Antibody swaps against a NUDIX hydrolase

An arginine stands amid glutamates on a helix of the target, a NUDIX hydrolase from a Thermoleophilaceae bacterium. Neighboring loops and strands complete a largely acidic site, and the binder is an antibody Fv. Every structure and binding effect here is a model's prediction, presumably a sensible guess, and none is a measurement.

Target sequence: MTREFSAGGLVLRRRDGIVEAALIRTKRGATAIPKGHPDPGETAEEAALREVREESGLVAETIEPLGEVKYVYQRGGIPRPKTVAFYLMRFLSGDVADHDDEVTEAFWIRLEDTVAKLTYEGERRIATTALTRVAEADFDL

Starting antibody: VH: EVQLVESGGGLVQPGGSLRLSCAASEFSLYGTSFSWVRQAPGKGLEWVSVITFTGRTYYADSVKGRFTISRDNSKNTLYLQMNSLRAEDTGVYYCARNRSSRFKYWGQGTLVTVSS VL: DIQMTQSPSSLSASVGDRVTITCQASQDISFYLNWYQQKPGKAPKLLIFDADDLHTGVPSRFSASGSGTDFTFTISSLQPEDIATYYCHQSLEFPFTFGQGTRLEIK

The predicted pose of the binder on its target:
């Protein structure tokens, strides 16, 4: 069975002392971290940066890897195994209103609130890891 | 809405050169990938070249060494420099915006005719 | 390079008919397969991406399926405005390659 691969990024900013993260809402109604398939010749990190820009309207830079999530989803009754590599990212510029038409919404939310909002359990674990890393590392956001 | 407009096509003799332009409006070229795709008269589609989000370039074997893709973000314009043109390069040249390696937005095309 | 073979090369059908076009890759391309419609004198238009995902605004009579090397594109009930040439496109690796095209006519 061929495993689908994607890469994504959890973009952070600090605003009025509060760390926020950017999430999207998919056309299927899921709340998710921006992600997508690498183009030929892209590294996972490059794909993550491009997908963040396309799906959320944001320009970011990578801070560090956040790990991989593996899961199986259904389309047309066919199970599709998927692996997603996620990166923690620093916001540089852009506007969530500039998301493309492949998502229905892109928005900022408090990092602490992301776990409750995310549809997929694996992405909730990624958000939990990000919370821990932000608390430990005092990133310049 | 995104709009891509090609220009610079025309009649050129074999061995000659042309530079195609693709101007983007309602969207910045910065941070996205773009391709040139061509179509000979009455024939199918042929991918020519891509400039990726990070600035890497790739070419079809039929054009390597003769064609150069580039972009100028300050002018929001994509270019294809075509040198040592051959009759088989004749066709309509489209610029297209890539979205995860699919061609989501297309220009209207510009005709290149390579003939004596 | 990955070769894409489309069948048939041309097809004639009546309004309301179910139309099926196939595309075969010379090697496993997983689901990295897209379908385009091109009307005479116009640029191609993306219909379906990632083998079976319908692009925004495309009518639901269009669908597709497949993975690996064998892919199918279907119009469930042919309409007059569907007169076009249809292309498959593999997006797994450079050089990107297209099928030869299927010219669809209404009889």
């Amino acid at each position: 069975m061929t495993r689908e691969f994607s890469a994504g990024g959890l973009v952070l900013r600090r605003r009025d002392g509060i760390v926020e993260a950017a999430l999207i809402r998919t056309k299927r109604g899921a709340t998710a971290i921006p992600k997508g398939h690498p183009d030929p010749g892209e590294t996972a990190e490059e794909a993550a940066l491009r997908e963040v820009r396309e799906e959320s309207g944001l320009v970011a830079e990578t801070i560090e890897p956040l790990g991989e999530v593996k899961y199986v989803y259904q389309r047309g009754g066919i199970p599709r195994p998927k692996t997603v590599a996620f990166y923690l990212m620093r916001f540089l510029s852009g506007d969530v209103a500039d998301h493309d038409d492949e998502v229905t919404e892109a928005f900022w939310i408090r990092l602490e609130d992301t776990v409750a909002k995310l549809t997929y359990e694996g992405e909730r674990r990624i958000a939990t890891t990000a919370l821990t890393r932000v608390a430990e590392a005092d990133f310049d956001l | 809405e995104v709009q891509l407009v090609e220009s610079g096509g025309g009649l050129v003799q074999p061995g000659g050169s042309l530079r195609l332009s693709c101007a983007a409006s309602e969207f910045s070229l910065y941070g996205t990938s773009f391709s040139w795709v061509r179509q000979a008269p009455g024939k199918g589609l042929e991918w020519v070249s891509v400039i990726t989000f990070t600035g890497r370039t790739y070419y079809a074997d039929s054009v390597k060494g003769r064609f150069t893709i580039s972009r100028d973000n300050s002018k929001n314009t994509l270019y294809l420099q075509m040198n040592s043109l051959r009759a088989e390069d004749t066709g309509v040249y489209y610029c297209a915006r890539n979205r995860s390696s699919r061609f989501k937005y297309w220009g209207q095309g510009t005709l290149v005719t390579v003939s004596s | 390079d990955i070769q894409m073979t489309q069948s048939p090369s041309s097809l004639s059908a009546s309004v309301g008919d179910r139309v099926t076009i196939t595309c075969q890759a010379s090697q496993d391309i997983s689901f990295y397969l897209n379908w385009y419609q091109q009307k005479p004198g116009k640029a191609p238009k993306l219909l379906i991406f990632d083998a079976d995902d319908l692009h925004t605004g495309v009518p639901s009579r269009f669908s597709a399926s497949g993975s690996g090397t064998d892919f199918t594109f279907t119009i469930s009930s042919l309409q007059p405005e569907d007169i076009a040439t249809y292309y498959c496109h593999q997006s797994l690796e450079f050089p990107f390659t297209f099928g030869q095209g299927t010219r669809l006519e209404i009889k």

Numbering is sequential along each chain and follows no antibody scheme, and that target arginine is R50. At the start, heavy-chain CDR-H3 reaches target D39, R50, E51, E55 and the D100–E102 loop, while CDR-H2 lies near target E46. The light chain meets target H37, P40 and R75, among others. Each mutant is compared with the parent sequence, meaning the best design so far.

1. What happens with heavy-chain Y58E and S100N? Prediction: Computed binding goes down. Heavy-chain S100 hydrogen-bonds to target R50 and E51; asparagine keeps E51 but trades R50 for the backbone of target H37. Heavy-chain 58 loses a marginal contact with target G41. A new hydrogen bond from heavy-chain Y105 to target D101 apparently does not compensate.

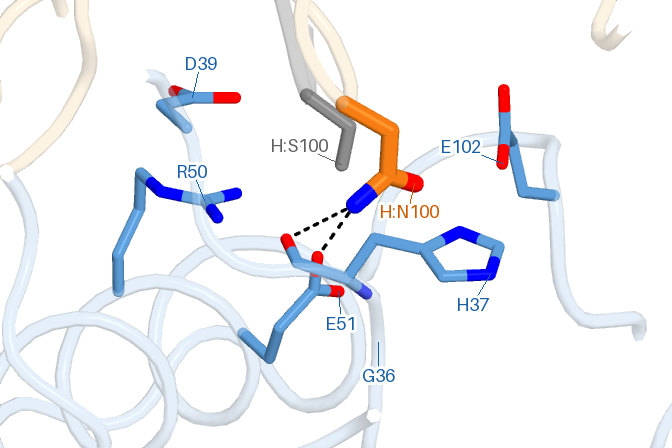
Heavy-chain S100N near target H37, R50 and E51, with the old side chain gray, the new one orange and target residues blue. Throughout, dashed lines are the polar contacts of just the one model drawn; some don't hold up in repeat predictions, and the text doesn't count them.

2. How do heavy-chain T54V and light-chain Y32F fare? Prediction: The mutant ranks better and becomes the parent sequence. Heavy-chain 54 still rests against target E46, and light-chain 32 against target H37. Each swap removes a hydroxyl, which may make burial easier, but the unchanged contacts do not explain the gain.

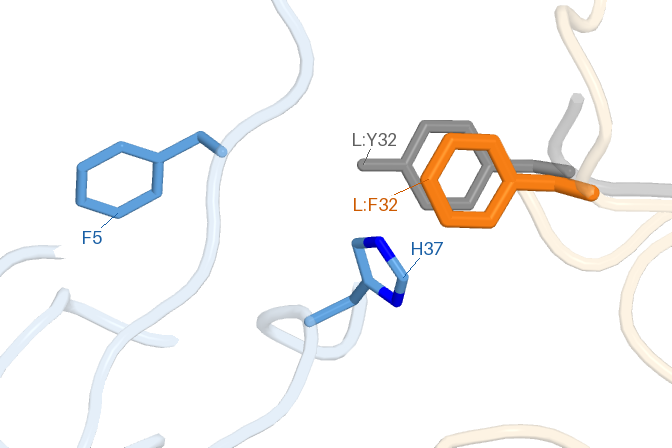
Light-chain Y32F beside target F5 and H37.

3. What follows from heavy-chain V54P and S100Y? Prediction: The pair is predicted to destabilize the complex greatly. Tyrosine lies against target E51 without serine's hydrogen bonds to target R50 and E51, and light-chain F31 loses contact with target H37. The ring may be too large for this polar spot. Proline still meets target E46, though it could strain its own loop.

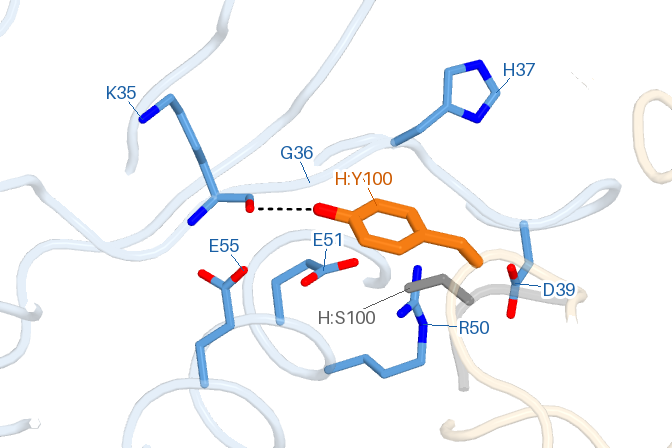
Heavy-chain S100Y among target H37, R50, E51 and E55.

4. What about heavy-chain S33G, Y58L and R99L with light-chain F49G? Prediction: A far weaker binder is expected. Heavy-chain R99 forms salt bridges with target E51, E55, D100 and E102, whereas leucine only leans on target E54. The other swaps remove slight contacts. Heavy-chain S100 also loses its bond to target R50, and heavy-chain R102 its bridge to target E102. Lost charge pairing is the likeliest cause.

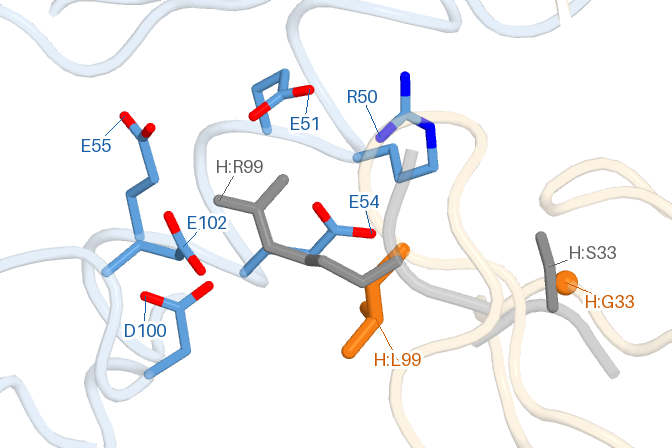
Heavy-chain R99L and S33G with target R50, E51, E54, E55, D100 and E102.

5. What do heavy-chain T32Y and light-chain F94Y do? Prediction: Computed binding goes up, and both swaps enter the parent sequence. Threonine has no steady target contact, but heavy-chain Y32 reaches target R53 and E54. Light-chain 94 stays against target P40. Heavy-chain S100 gains a hydrogen bond to target E54, while heavy-chain Y30 settles against target V59 and light-chain F49 against target E102. Fuller coverage of the helix plausibly helps, though neither swap is tested alone.

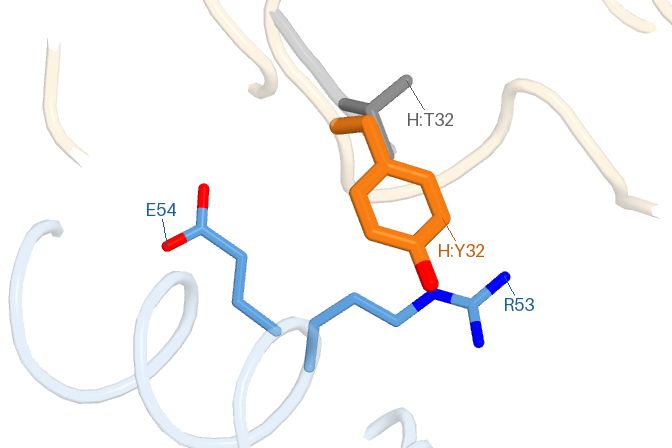
Heavy-chain T32Y beside target R53 and E54.

6. How do heavy-chain S101D and Y105D compare? Prediction: The mutant ranks about the same, so the parent sequence stays. The new aspartate at heavy-chain 101 keeps only the backbone hydrogen bond to target D39, and heavy-chain 105 loses a faint contact with target D101. Heavy-chain S100 turns from target R50, E51 and E54 to D39, a rearrangement with little net effect.

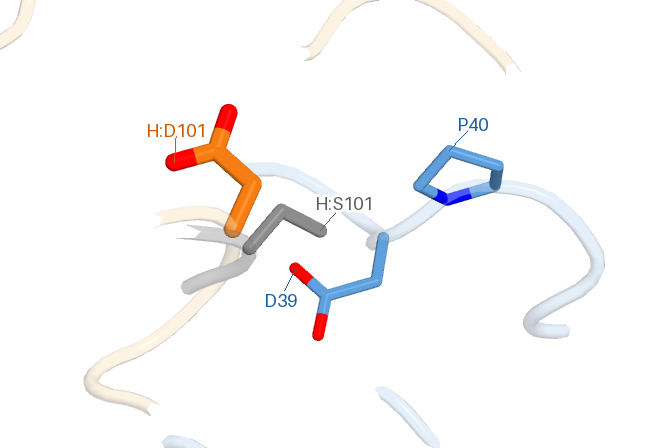
Heavy-chain S101D next to target D39 and P40.

7. What comes of heavy-chain R99A with light-chain F31D? Prediction: The combination is computed to be unfavorable. Alanine gives up arginine's salt bridges, and heavy-chain R102 and K104 lose theirs to target E102. Light-chain 31 exchanges contact with target E4 and H37 for a bridge to target R75, while light-chain H55 and T56 gain hydrogen bonds to target E102. These gains seem insufficient to replace the arginine.

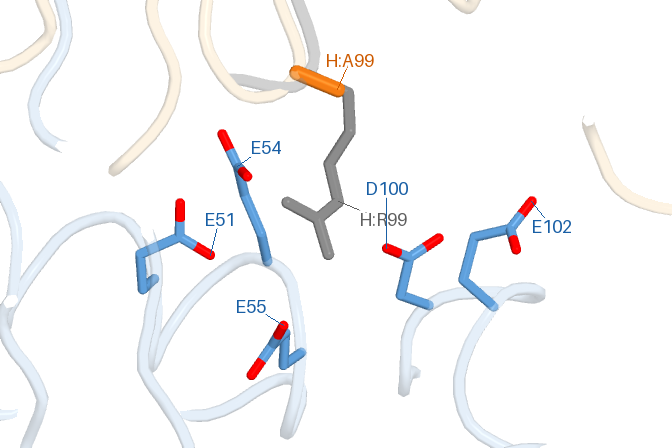
Heavy-chain R99A with target E51, E54, E55, D100 and E102.

8. Where do heavy-chain R99T and S101L with light-chain D52S and L92I lead? Prediction: Computed binding falls sharply. Threonine only grazes target E54, and the bridges from heavy-chain 99 vanish, again suggesting a need for positive charge there. Heavy-chain L101 keeps the backbone bond to target D39 and lies against target H37 and P40. Light-chain S52 replaces a salt bridge to target R75 with a hydrogen bond, and light-chain 92 remains peripheral.

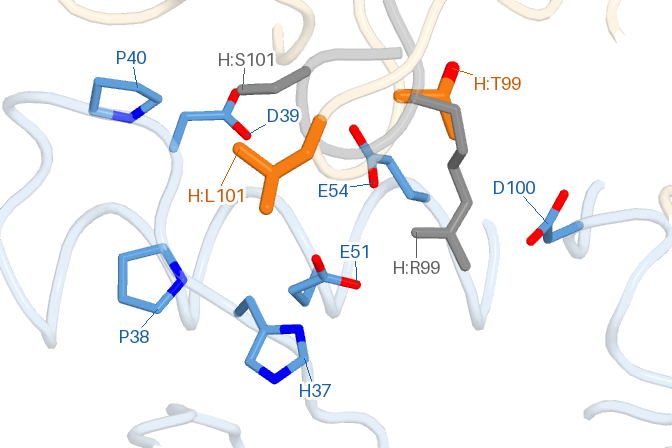
Heavy-chain R99T and S101L near target H37, D39, P40, E51, E54 and D100.

9. What is the effect of heavy-chain Y30V with light-chain D53N, E93R and Y94W? Prediction: Computed binding holds roughly steady, and the swaps are not kept. Valine preserves contact with target V59 and the backbone hydrogen bond to target R53, which needs no particular side chain. Tryptophan stays on target P40 and adds a hydrogen bond to its backbone. Light-chain 53 and 93 hardly engage the target before or after.

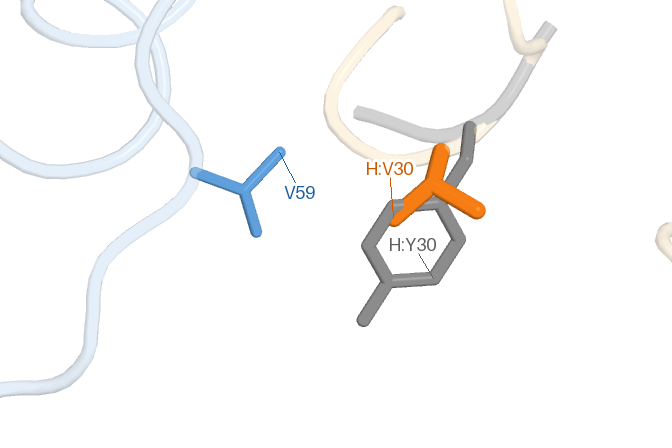
Heavy-chain Y30V beside target V59.

10. What happens with heavy-chain N98Q and light-chain D52S? Prediction: The ranking is essentially unchanged, and the parent sequence stands. Glutamine, like asparagine, only skims the target. Serine gives up the salt bridge to target R75, while heavy-chain R99 no longer sits close to the like charge of target R50. The bridge may be worth little, or these changes may cancel.

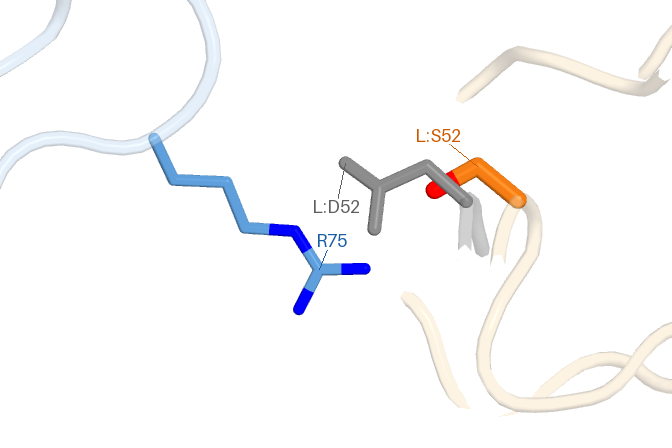
Light-chain D52S beside target R75.

11. How do heavy-chain Y30W and R102H fare? Prediction: This mutant is expected to be a weaker binder. Tryptophan keeps tyrosine's contacts with target R53 and V59, but histidine, shorter and mostly neutral, loses the salt bridge to target E102. That loss may be responsible, along with broken hydrogen bonds from heavy-chain S100 to target E54 and light-chain T56 to target K27.

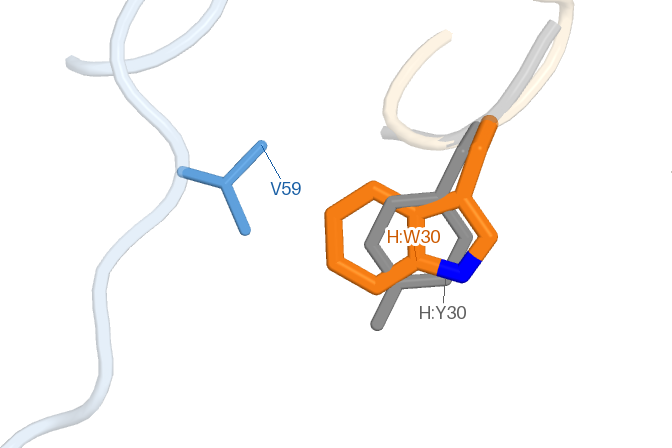
Heavy-chain Y30W next to target V59.

12. What about heavy-chain Y32L and Y58F with light-chain L92Y and Y94F? Prediction: The mutant ranks worse. Heavy-chain L32 reaches target R53 but no longer E54, which also loses its bond from heavy-chain S100. Light-chain 94 stays on target P40, and the other swapped positions are marginal. Thinner coverage of the helix may matter, but light-chain 94 reverts at the same time, and light-chain contacts with target D101 and E102 loosen.

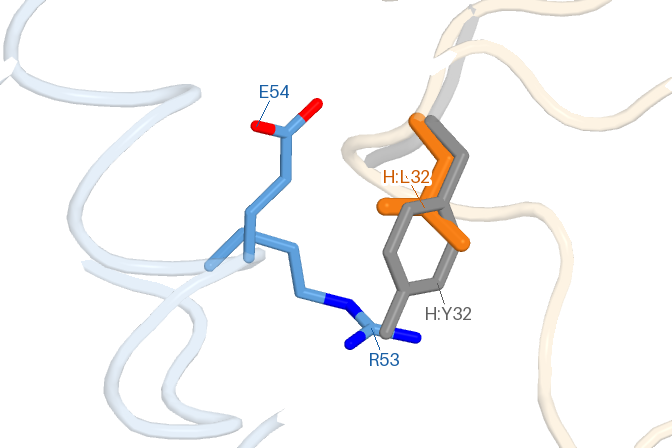
Heavy-chain Y32L with target R53 and E54.

13. What do heavy-chain R56F and N98F with light-chain F49H and T56V do? Prediction: They are computed to be strongly unfavorable. Heavy-chain 56 loses its salt bridge to target E46 and its hydrogen bond to the target G41 backbone. Valine lacks the hydroxyl that suits target K27 and the D101 backbone, and histidine loosens contact with target E102. Heavy-chain F98 meets target D39, but heavy-chain S101 loses its backbone bond there. These polar losses probably add up.

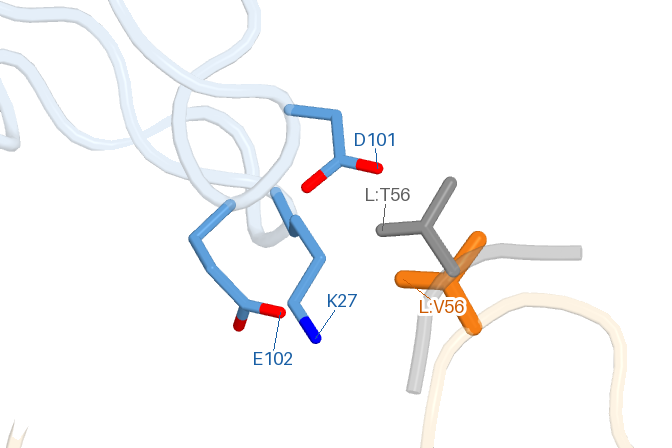
Light-chain T56V near target K27, D101 and E102.

14. How do heavy-chain S28T and light-chain D53A compare? Prediction: Computed binding scarcely moves, and neither swap is carried forward. Heavy-chain 28 brushes target R53 with either side chain, and alanine drops a glancing contact with target R75. Both positions appear to lie on a tolerant rim.

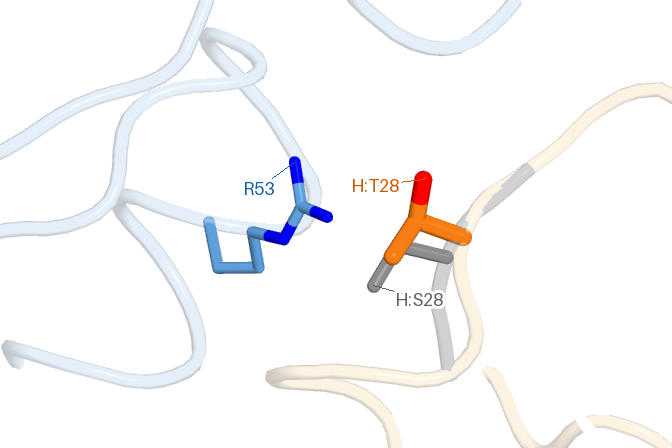
Heavy-chain S28T beside target R53.

15. What follows from heavy-chain S100H and light-chain T56A? Prediction: The swaps are predicted to destabilize the complex. Serine hydrogen-bonds to target R50, E51 and E54, whereas histidine retains only E51. Alanine cannot make threonine's bonds to target K27 and the D101 backbone. Each swap removes a well-connected hydroxyl, so either could account for the decline.

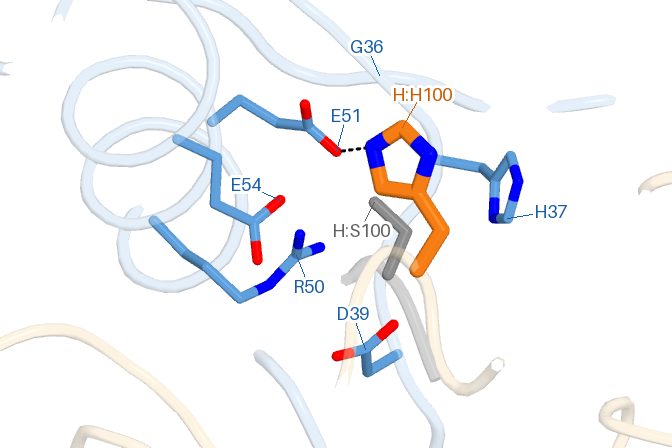
Heavy-chain S100H among target H37, R50, E51 and E54.

16. What comes of heavy-chain F53L and S100Y? Prediction: The mutant ranks far worse. Leucine keeps phenylalanine's contacts with target E46, L49 and R50. Tyrosine presses against target G36 and bonds to target E51 and E55, but abandons R50 and E54. Heavy-chain K104 also loses its bridges to target D100 and E102. As in mutant 3, bulk at heavy-chain 100 seems to disturb its surroundings.

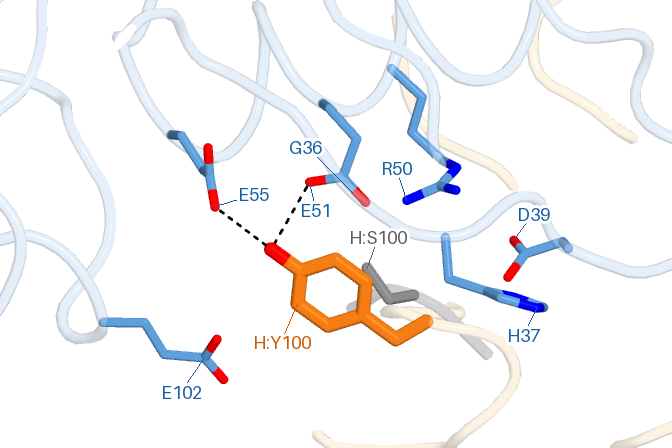
Heavy-chain S100Y with target G36, R50, E51, E55 and E102.

17. What is the effect of heavy-chain Y30D, S100T and S101R with light-chain F96W? Prediction: A stronger binder is expected, and all these swaps join the parent sequence. Threonine keeps hydrogen bonds to target R50 and E51, losing E54 but adding contact with target H37. Arginine retains the backbone bond to target D39, lies along D39 and P40, and bonds to the target P38 backbone. Aspartate keeps the backbone bond to target R53 but leaves V59, and tryptophan stays on target P40. A closer fit to the target's H37–P40 loop may explain the gain, though no swap is isolated.

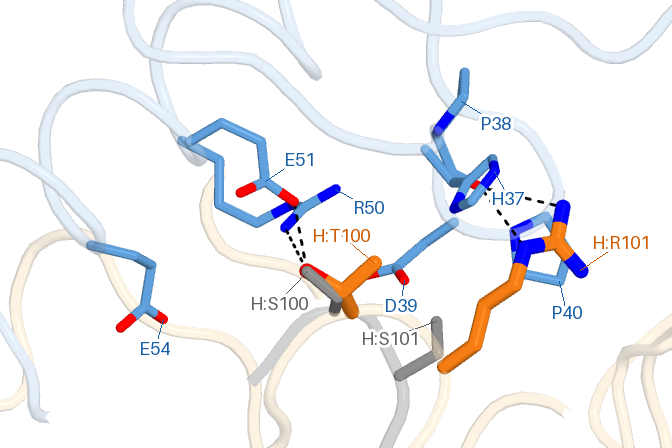
Heavy-chain S100T and S101R near target H37, P38, D39, P40, R50 and E51.

Mutant 17 is the best design overall. It ranks far better than the start, and its interface is predicted with confidence. It carries heavy-chain Y30D, T32Y, T54V, S100T and S101R, with light-chain Y32F, F94Y and F96W.

Final antibody: VH: EVQLVESGGGLVQPGGSLRLSCAASEFSLDGYSFSWVRQAPGKGLEWVSVITFVGRTYYADSVKGRFTISRDNSKNTLYLQMNSLRAEDTGVYYCARNRTRRFKYWGQGTLVTVSS VL: DIQMTQSPSSLSASVGDRVTITCQASQDISFFLNWYQQKPGKAPKLLIFDADDLHTGVPSRFSASGSGTDFTFTISSLQPEDIATYYCHQSLEYPWTFGQGTRLEIK

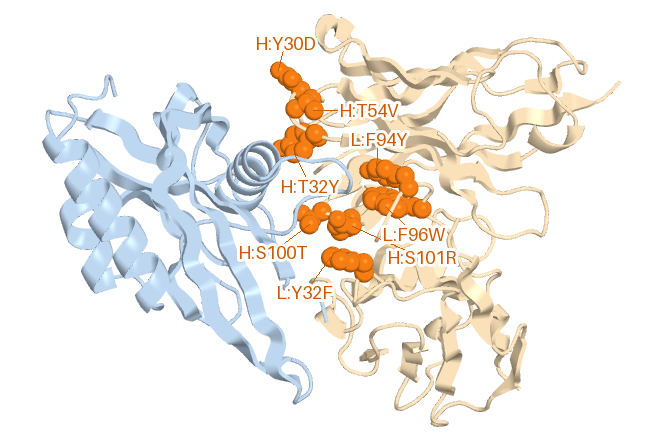
The whole final complex, with the target pale blue, the binder pale orange and side chains that differ from the start as orange spheres.

What does this target want from a binder? Because the swaps come in groups, preferences at single positions are inferences. The predictions favor positive side chains facing the acidic patch: heavy-chain R99 among target E51, E54, E55 and D100, with heavy-chain R102 and K104 at the target's D100–E102 loop. Heavy-chain 100 does best with a small hydroxyl side chain, serine or threonine, bonding to target R50 and E51. The favored designs also keep heavy-chain R56 paired with target E46, and light-chain T56 bonded to target K27 and D101.

Around this polar core, the predictions favor aromatic or nonpolar cover: heavy-chain Y32 over target R53 and E54, heavy-chain F53 and V54 by target E46, light-chain F32 on target H37, and rings at light-chain 94 and 96 on target P40. Arginine at heavy-chain 101 fits along that same loop. Heavy-chain 28 and 30 and light-chain 52, 53 and 93 appear to leave room for variation. The predictions argue against removing the charge at heavy-chain 99 or 102, placing asparagine or a ring at heavy-chain 100, and making position 56 of either antibody chain nonpolar.